# Swapping side chains on a minibinder for FlbD

The target is the flagellar protein FlbD from Actinomycetota: MIIVHRLKGEQFFLNADLVESVESTPDTVVTLVDGRRMVVSDTPQEIAQRVVEFRAAILVSASQLRDEHGGSVVSLRPDDGFAP

The starting design is an 87-residue minibinder: SIINLIDRIIERLKDPSDEELKEILNDMKELLKLMEDEQSKEIAEEIVESLEEAIRMKSKWQKEQEILAIIIGLKILKQVVIKKMNQ

Here is the predicted structure of the unmutated complex.
């Protein structure tokens, strides 16, 4: 699940698995696999980045980069991965 | 070397065809067999599963986002492998 915003600022939870496409014309339109469309205030790039980050966090959730308590998601950028 | 194999897979993922995704999946499964560290194995296993999911995705947009996430996962795997080699 990722958070997106309707034009008036209302938060909406979007299941990324249901997204068919994301287009800007000029407002951002999210088209779902069932044909429904939603207009959101987030840019297509912001939505794509949130989906990618969510999917990448799943890939590394079994890594050993977080503690059981209080650990945060480690940066997905390579610069944090070089520290001895 | 394992690092070179990872770098080649990342490059091939920049604009892959469906057939190339299947080849990369097979190559990733072979790479997984070379992993001896538990952290590297877990990351590589998740990458294999994500490649299988990307192949099954019908949405082009979904497939593109999954492939980008796989590239991030491969970069993290590379860092873990490098760190192990330095210890």

The binder's helix 4 lies along a target helix that presents Val51, Val52, Arg55, Ala56 and Val60. At one end, binder Trp61 and Gln62 reach the target's stretch from Ala16 to Val22, while the binder's helix 3 sits beside target Leu59 and Ser63. Every structure and outcome here is a computer prediction, untested by experiment.

## Glu42Gln + Met57Leu

Q: How does Glu42Gln + Met57Leu rank against the starting design?

A: About level in predicted binding, so neither swap is kept. In helix 3, Gln42 rests on target Ser63, where the glutamate grazed Ala62. In the loop, Leu57 gives up methionine's faint touch on target Arg55. Binder Gln65 gains contact with target Ala48, while Gln62 loses hydrogen bonds to target Ala16 and Arg55. These changes may offset one another.

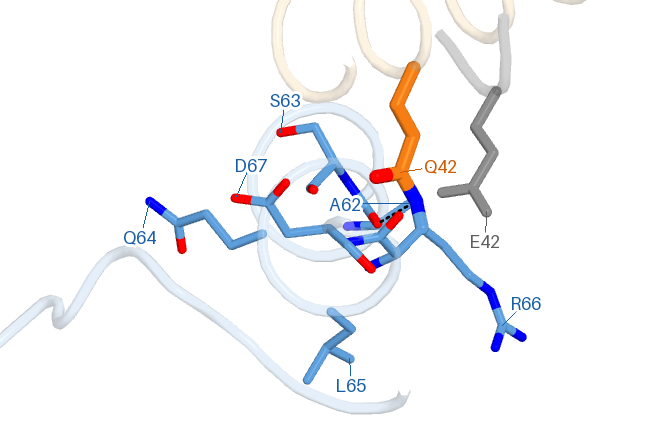
Glu42Gln beside target Ala62, Ser63 and Gln64, with the old side chain in gray, the new one in orange and target residues in blue. These views use one predicted model apiece and draw its polar contacts as dashes; the discussion ignores those that don't recur across predictions.

## Ser59Ala + Val80Ile

Q: Suppose we introduce Ser59Ala + Val80Ile. What happens to binding?

A: Predicted binding increases, and this becomes the best design so far. Ala59, in the loop, still lies against target Glu20 but loses serine's hydrogen bond to its backbone. Ile80 in helix 4 just reaches target Ser63, where valine had no stable contact. Binder Gln62 adds a backbone hydrogen bond to target Arg55. These modest changes don't reveal which swap helps.

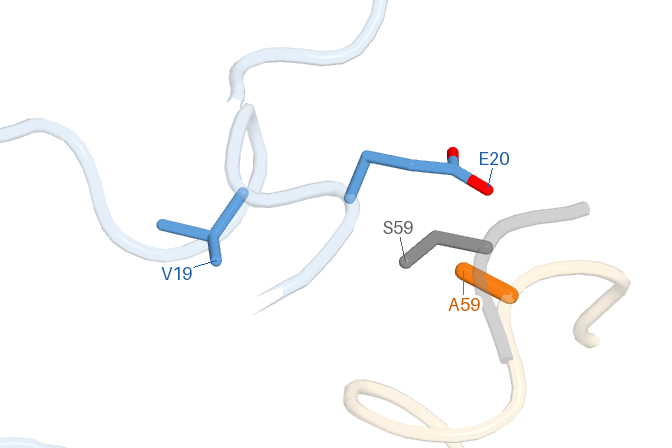
Ser59Ala next to target Val19 and Glu20.

## Glu46Arg

Q: Is the Glu46Arg mutant going to bind the target worse?

A: No, it is predicted to bind better, and the swap is carried forward. Glu46 in helix 3 simply leaned on target Leu59. Arginine keeps that contact, extends to target Ala62, and hydrogen-bonds to target Ser61 and the backbone of Ile58. A long stem for packing, tipped with hydrogen-bond donors, seems to suit this partly polar surface.

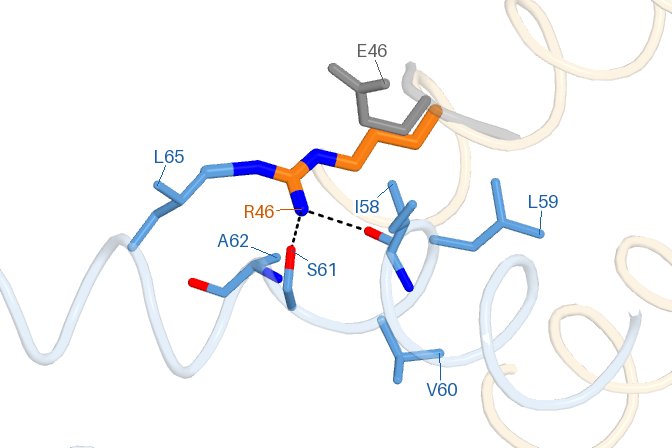
Glu46Arg among target Ile58, Leu59, Ser61 and Ala62.

## Glu66Phe

Q: How does Glu66Phe bind compared with the best design so far?

A: More weakly, in the prediction, so Glu66 stays. This helix 4 glutamate forms a salt bridge with target Arg55. Phenylalanine can lie against the arginine but cannot balance its charge, which probably explains the drop. Binder Gln62 also loses its backbone hydrogen bond to Arg55, and new packing on target Val19 and Val52 doesn't compensate.

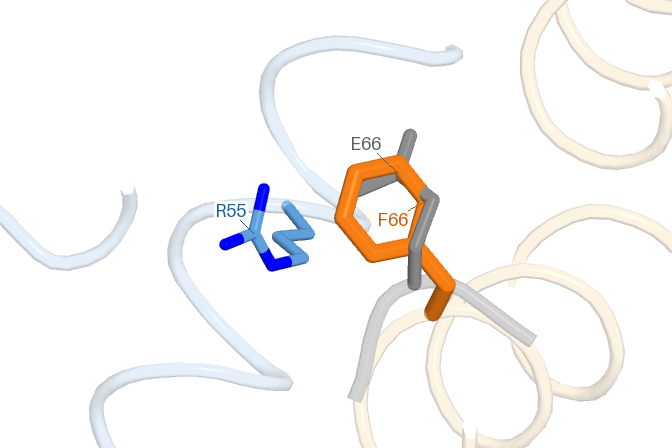
Glu66Phe facing target Arg55.

## Ser50Val + Ile76Asn

Q: A basic question: what does Ser50Val + Ile76Asn do to affinity?

A: It reduces predicted affinity, and both swaps are dropped. Val50 in helix 3 sits more fully on target Leu59 than serine did. Asn76 in helix 4 still meets target Val60, but puts a polar amide where isoleucine offered a hydrophobic partner. That mismatch is a plausible cause, though the swaps aren't tested separately.

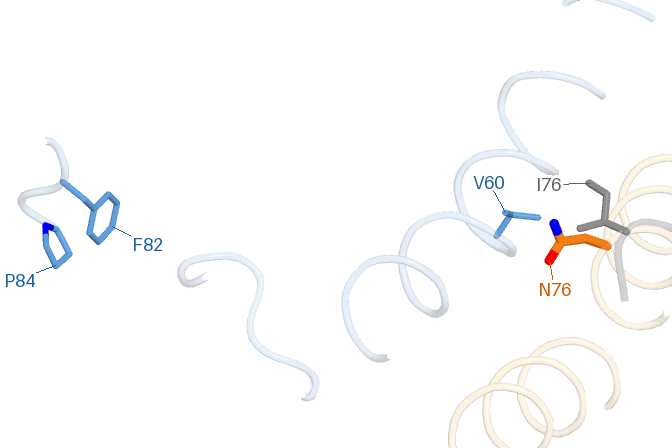
Ile76Asn with target Val60, Phe82 and Pro84.

## Trp61Leu

Q: Where does Trp61Leu rank against the best design so far?

A: Far below it in predicted binding, so Trp61 stays. The helix 4 tryptophan spans target Val19, Ser21, Val22, Ile47 and Val51, a mostly hydrophobic patch between strand and helix. With leucine, the binder can no longer be placed reliably. Leucine is hydrophobic too, but presumably too small to replace the broad indole ring.

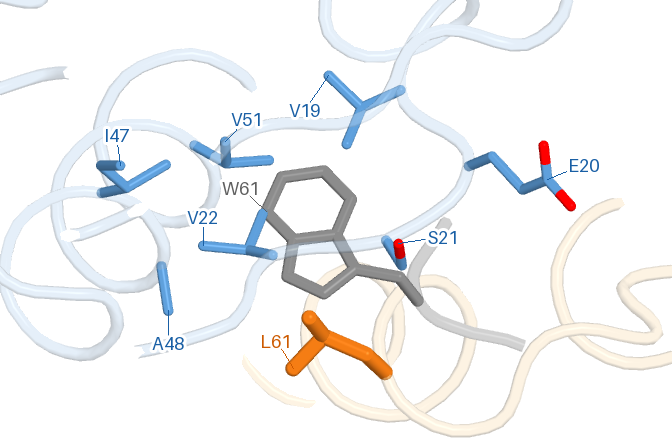
Trp61Leu at the patch around target Val19, Val22, Ile47 and Val51.

## Leu68Tyr

Q: If we introduce Leu68Tyr, what happens to binding?

A: Predicted binding stays put, and the swap isn't kept. Leucine and tyrosine both rest on target Val52 from helix 4. There appears to be room for the larger ring, but it finds no new partner.

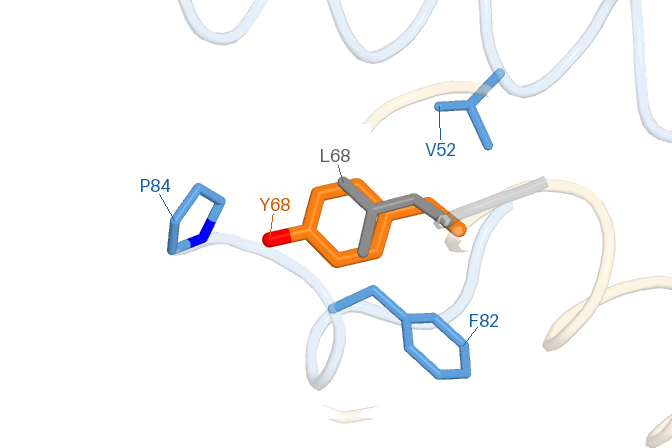
Leu68Tyr near target Val52, Phe82 and Pro84.

## Arg46Ile + Leu68Ile

Q: Will Arg46Ile + Leu68Ile bind the target worse?

A: Yes, much worse by prediction, and both swaps are discarded. Ile68 touches target Val52 as leucine did. Ile46 keeps target Leu59 but loses Ala62 and the hydrogen bonds to Ile58 and Ser61. Binder Gln62 also loses its bonds to target Ala16 and Arg55. New backbone partners, target Asp17 for Gln62 and Ser63 for binder Gln39, don't make up for it. Losing the arginine is the likelier cause, though this pair can't prove it.

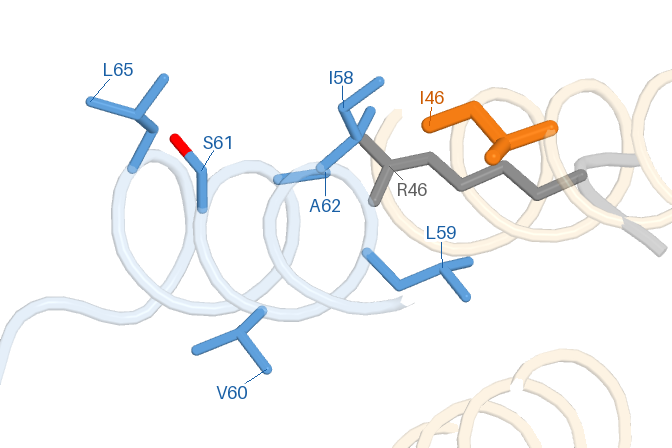
Arg46Ile beside target Ile58, Leu59, Ser61 and Ala62.

## Gln39Gly + Ile70Leu

Q: How does Gln39Gly + Ile70Leu compare with the best design so far?

A: It is predicted to bind more weakly, so neither swap stays. Gly39 in helix 3 skims target Ser63, as glutamine did, and also Asp67. Position 70 in helix 4 only brushes target Leu59 either way. The contacts don't explain the loss, although glycine's flexibility could loosen the helix.

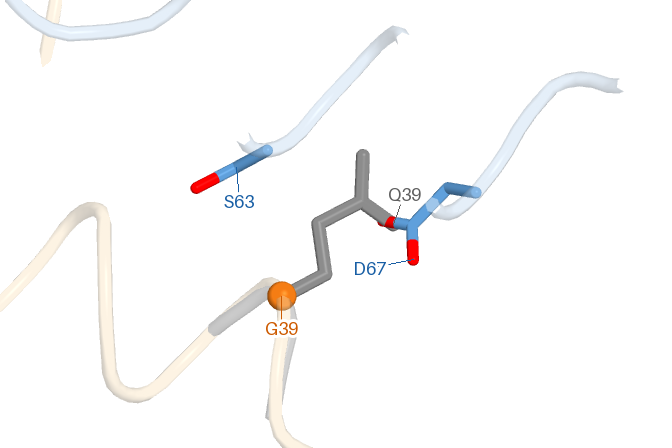
Gln39Gly near target Ser63 and Asp67, with the old binder laid onto the new pose.

## Gln39Glu + Gln62Asn

Q: What does Gln39Glu + Gln62Asn do to affinity?

A: It lowers computed affinity, and the pair is set aside. Glu39 loses a light touch on target Ser63. Asn62 in helix 4 keeps the hydrogen bonds to target Arg55, but loses those to the backbone of Ala16 and Val19, along with packing on Asp17. One carbon shorter than glutamine, it may be unable to bridge both regions, though Glu39 could share the blame.

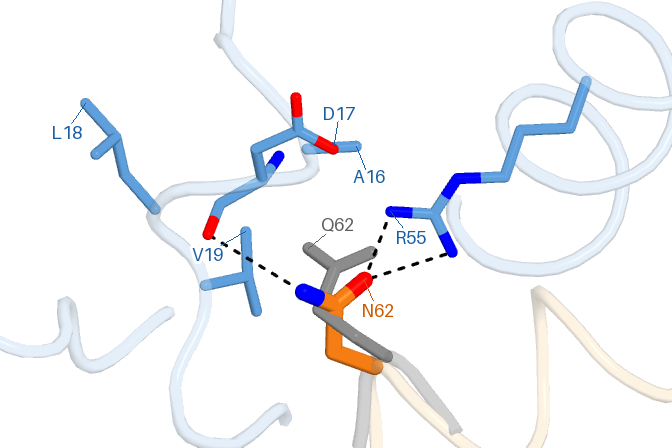
Gln62Asn with target Ala16, Asp17, Val19 and Arg55.

## Gln39Tyr + Leu68Lys

Q: How should Gln39Tyr + Leu68Lys be ranked against the best design so far?

A: Above it in predicted binding, and both swaps are carried forward. Where glutamine grazed target Ser63, Tyr39 lies against Ser63 and Gln64 and hydrogen-bonds to the backbone of Val60. Lys68 keeps leucine's contact with target Val52, presumably through its hydrocarbon stem. The new contacts point to tyrosine, with its flat ring and hydroxyl, but neither swap is tested alone.

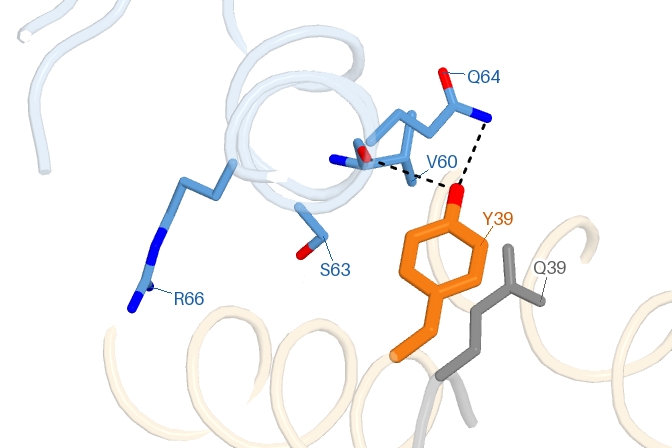
Gln39Tyr alongside target Val60, Ser63 and Gln64.

## Arg46Tyr

Q: Say we introduce Arg46Tyr. What happens to binding?

A: Predicted binding decreases sharply, so Arg46 stays. In the best design so far, it covers target Leu59 and Ala62 and hydrogen-bonds to Ser63. Tyrosine settles on target Ile58 and Leu59 without that bond. The binder shifts, and Tyr39 loses its bond to target Val60, while new contacts form with target Asp17 and Leu59. A rigid ring seems a poor substitute for arginine's flexible reach.

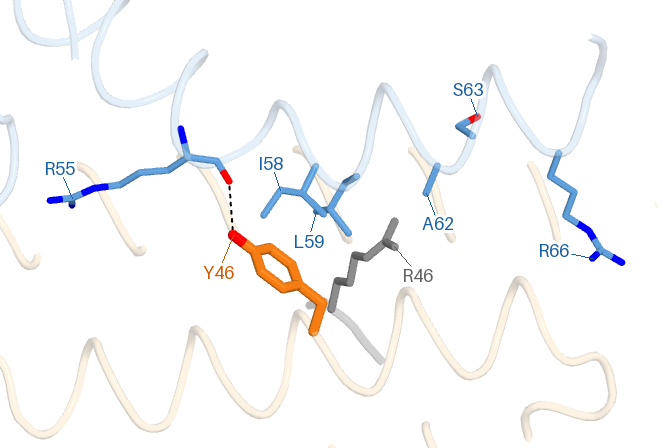
Arg46Tyr near target Ile58, Leu59, Ala62 and Ser63.

## Glu38Tyr

Q: Is Glu38Tyr going to bind the target worse?

A: No, about equally in the prediction, and it isn't adopted. Glu38 in helix 3 has no lasting target contact, and tyrosine only skims target Gln64. Binder Arg46 regains its hydrogen bond to the backbone of target Ile58, with no evident benefit.

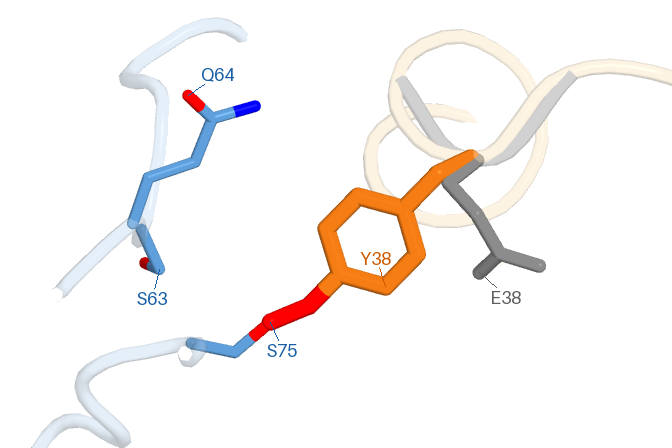
Glu38Tyr near target Ser63 and Gln64, with the old binder laid onto the new pose.

## Glu38Asp

Q: How does Glu38Asp bind compared with the best design so far?

A: Much the same, as modelled, so Glu38 remains. The shorter acid keeps the charge and makes only a glancing contact with target Gln64. Binder Arg46 picks up hydrogen bonds to target Ile58 and Ser61, so its polar partners can apparently vary without changing the result.

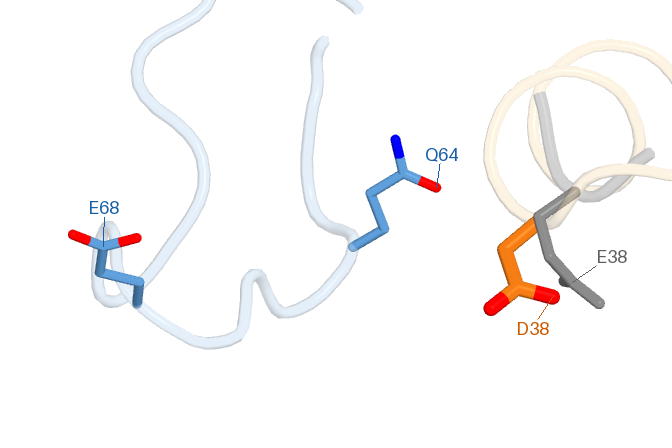
Glu38Asp near target Gln64 and Glu68.

## Ala59Ser + Ile72Leu

Q: What does Ala59Ser + Ile72Leu do to affinity?

A: It leaves predicted affinity about where it was, and neither swap is kept. Ser59 restores the hydrogen bond to target Glu20's backbone, and Leu72 in helix 4 covers target Ala56 as isoleucine did. Binder Ala69 gains contact with target Val52, while Gln62 loses target Asp17. Unless the swaps cancel out, both positions accept a similar side chain, which cautions against crediting Ala59 for the earlier gain.

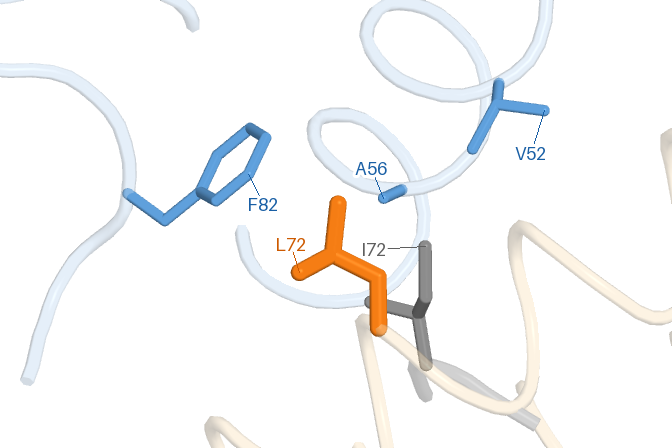
Ile72Leu with target Val52, Ala56 and Phe82.

## Trp61Arg

Q: Where does Trp61Arg rank against the best design so far?

A: Far below it in predicted binding, and the swap is rejected. Tryptophan covers target Val19, Ser21, Val22, Ile47, Ala48 and Val51, whereas the arginine mutant yields no trustworthy arrangement of the complex. Arginine is long, but would bring a charge into a greasy patch. Together with the leucine result, this suggests the site needs both breadth and hydrophobicity.

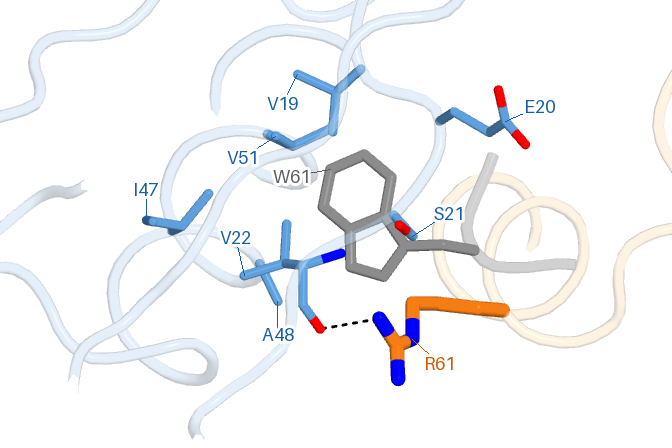
Trp61Arg at the patch around target Val19, Val22, Ile47 and Val51.

## Ile43Trp + Ala69Leu

Q: What happens to binding if we introduce Ile43Trp + Ala69Leu?

A: Predicted binding falls steeply, and both swaps are dropped. Ile43 in helix 3 sits on target Val60, and Ala69 in helix 4 nestles against target Arg55 and Ala56. With both enlarged, it is unclear how the binder would dock. Crowding is a reasonable guess, and either swap could be responsible.

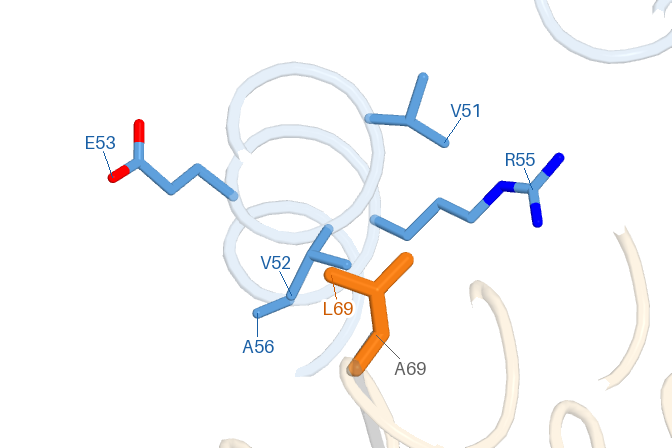
Ala69Leu near target Val52, Arg55 and Ala56, with the mutant laid onto the earlier design's pose.

## Glu38Arg

Q: Will Glu38Arg bind the target worse?

A: No, it is expected to bind about equally, and Glu38 stays. Arginine just brushes target Gln64, where glutamate makes no stable contact. Reversing the charge matters as little as shortening the side chain or adding a ring, which suggests this position lies outside the working interface.

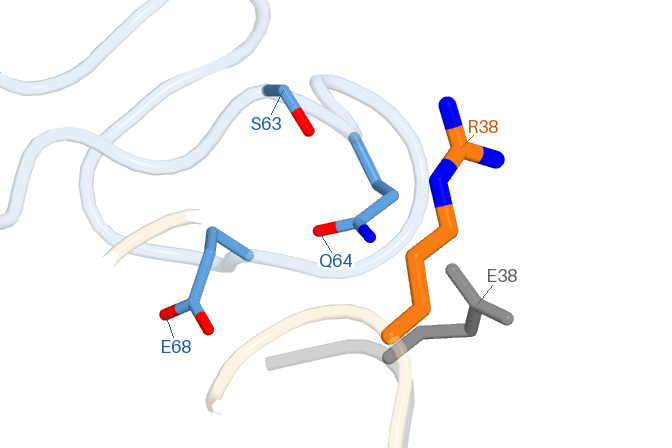
Glu38Arg near target Ser63, Gln64 and Glu68.

## The final design

The best design overall carries Gln39Tyr + Glu46Arg + Ser59Ala + Leu68Lys + Val80Ile. It is predicted to bind far better than the start, with a confidently modelled interface.

Its sequence is: SIINLIDRIIERLKDPSDEELKEILNDMKELLKLMEDEYSKEIAERIVESLEEAIRMKAKWQKEQEIKAIIIGLKILKQIVIKKMNQ

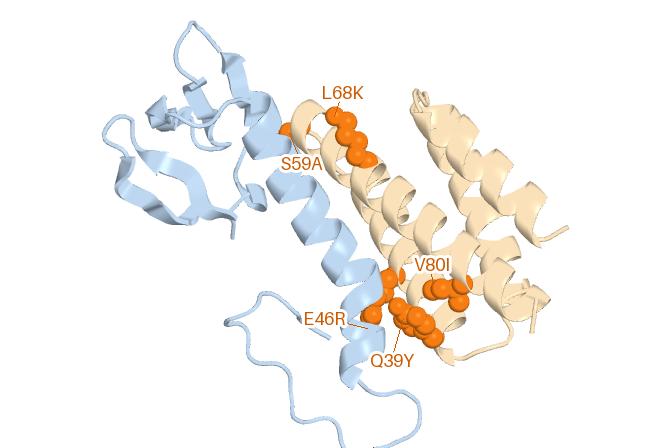
The whole final complex, with the target in pale blue, the binder in pale orange and side chains that differ from the start as orange spheres.

## What FlbD wants from a binder

On helix 4, the predictions favor tryptophan at binder position 61, covering the hydrophobic patch around target Val19, Val22, Ile47 and Val51. Next door, Gln62 has the length to link the backbone of target Ala16 and Val19 with Arg55, and Glu66 supplies that arginine with a negative charge. Evidence from paired swaps also supports keeping Ala69 small and Ile76 hydrophobic.

On helix 3, they favor arginine at 46, which packs across target Leu59 and Ala62 while offering hydrogen bonds nearby. Tyrosine at 39, reaching the backbone of target Val60, looks useful too, although its gain comes together with Lys68. Position 38 is permissive, and 68 accepts leucine, tyrosine or lysine beside target Val52.

The predictions argue against a smaller or charged residue at 61, trading Arg46's long polar side chain for a ring or a short hydrophobic one, removing the salt bridge at 66, and enlarging 43 and 69 together.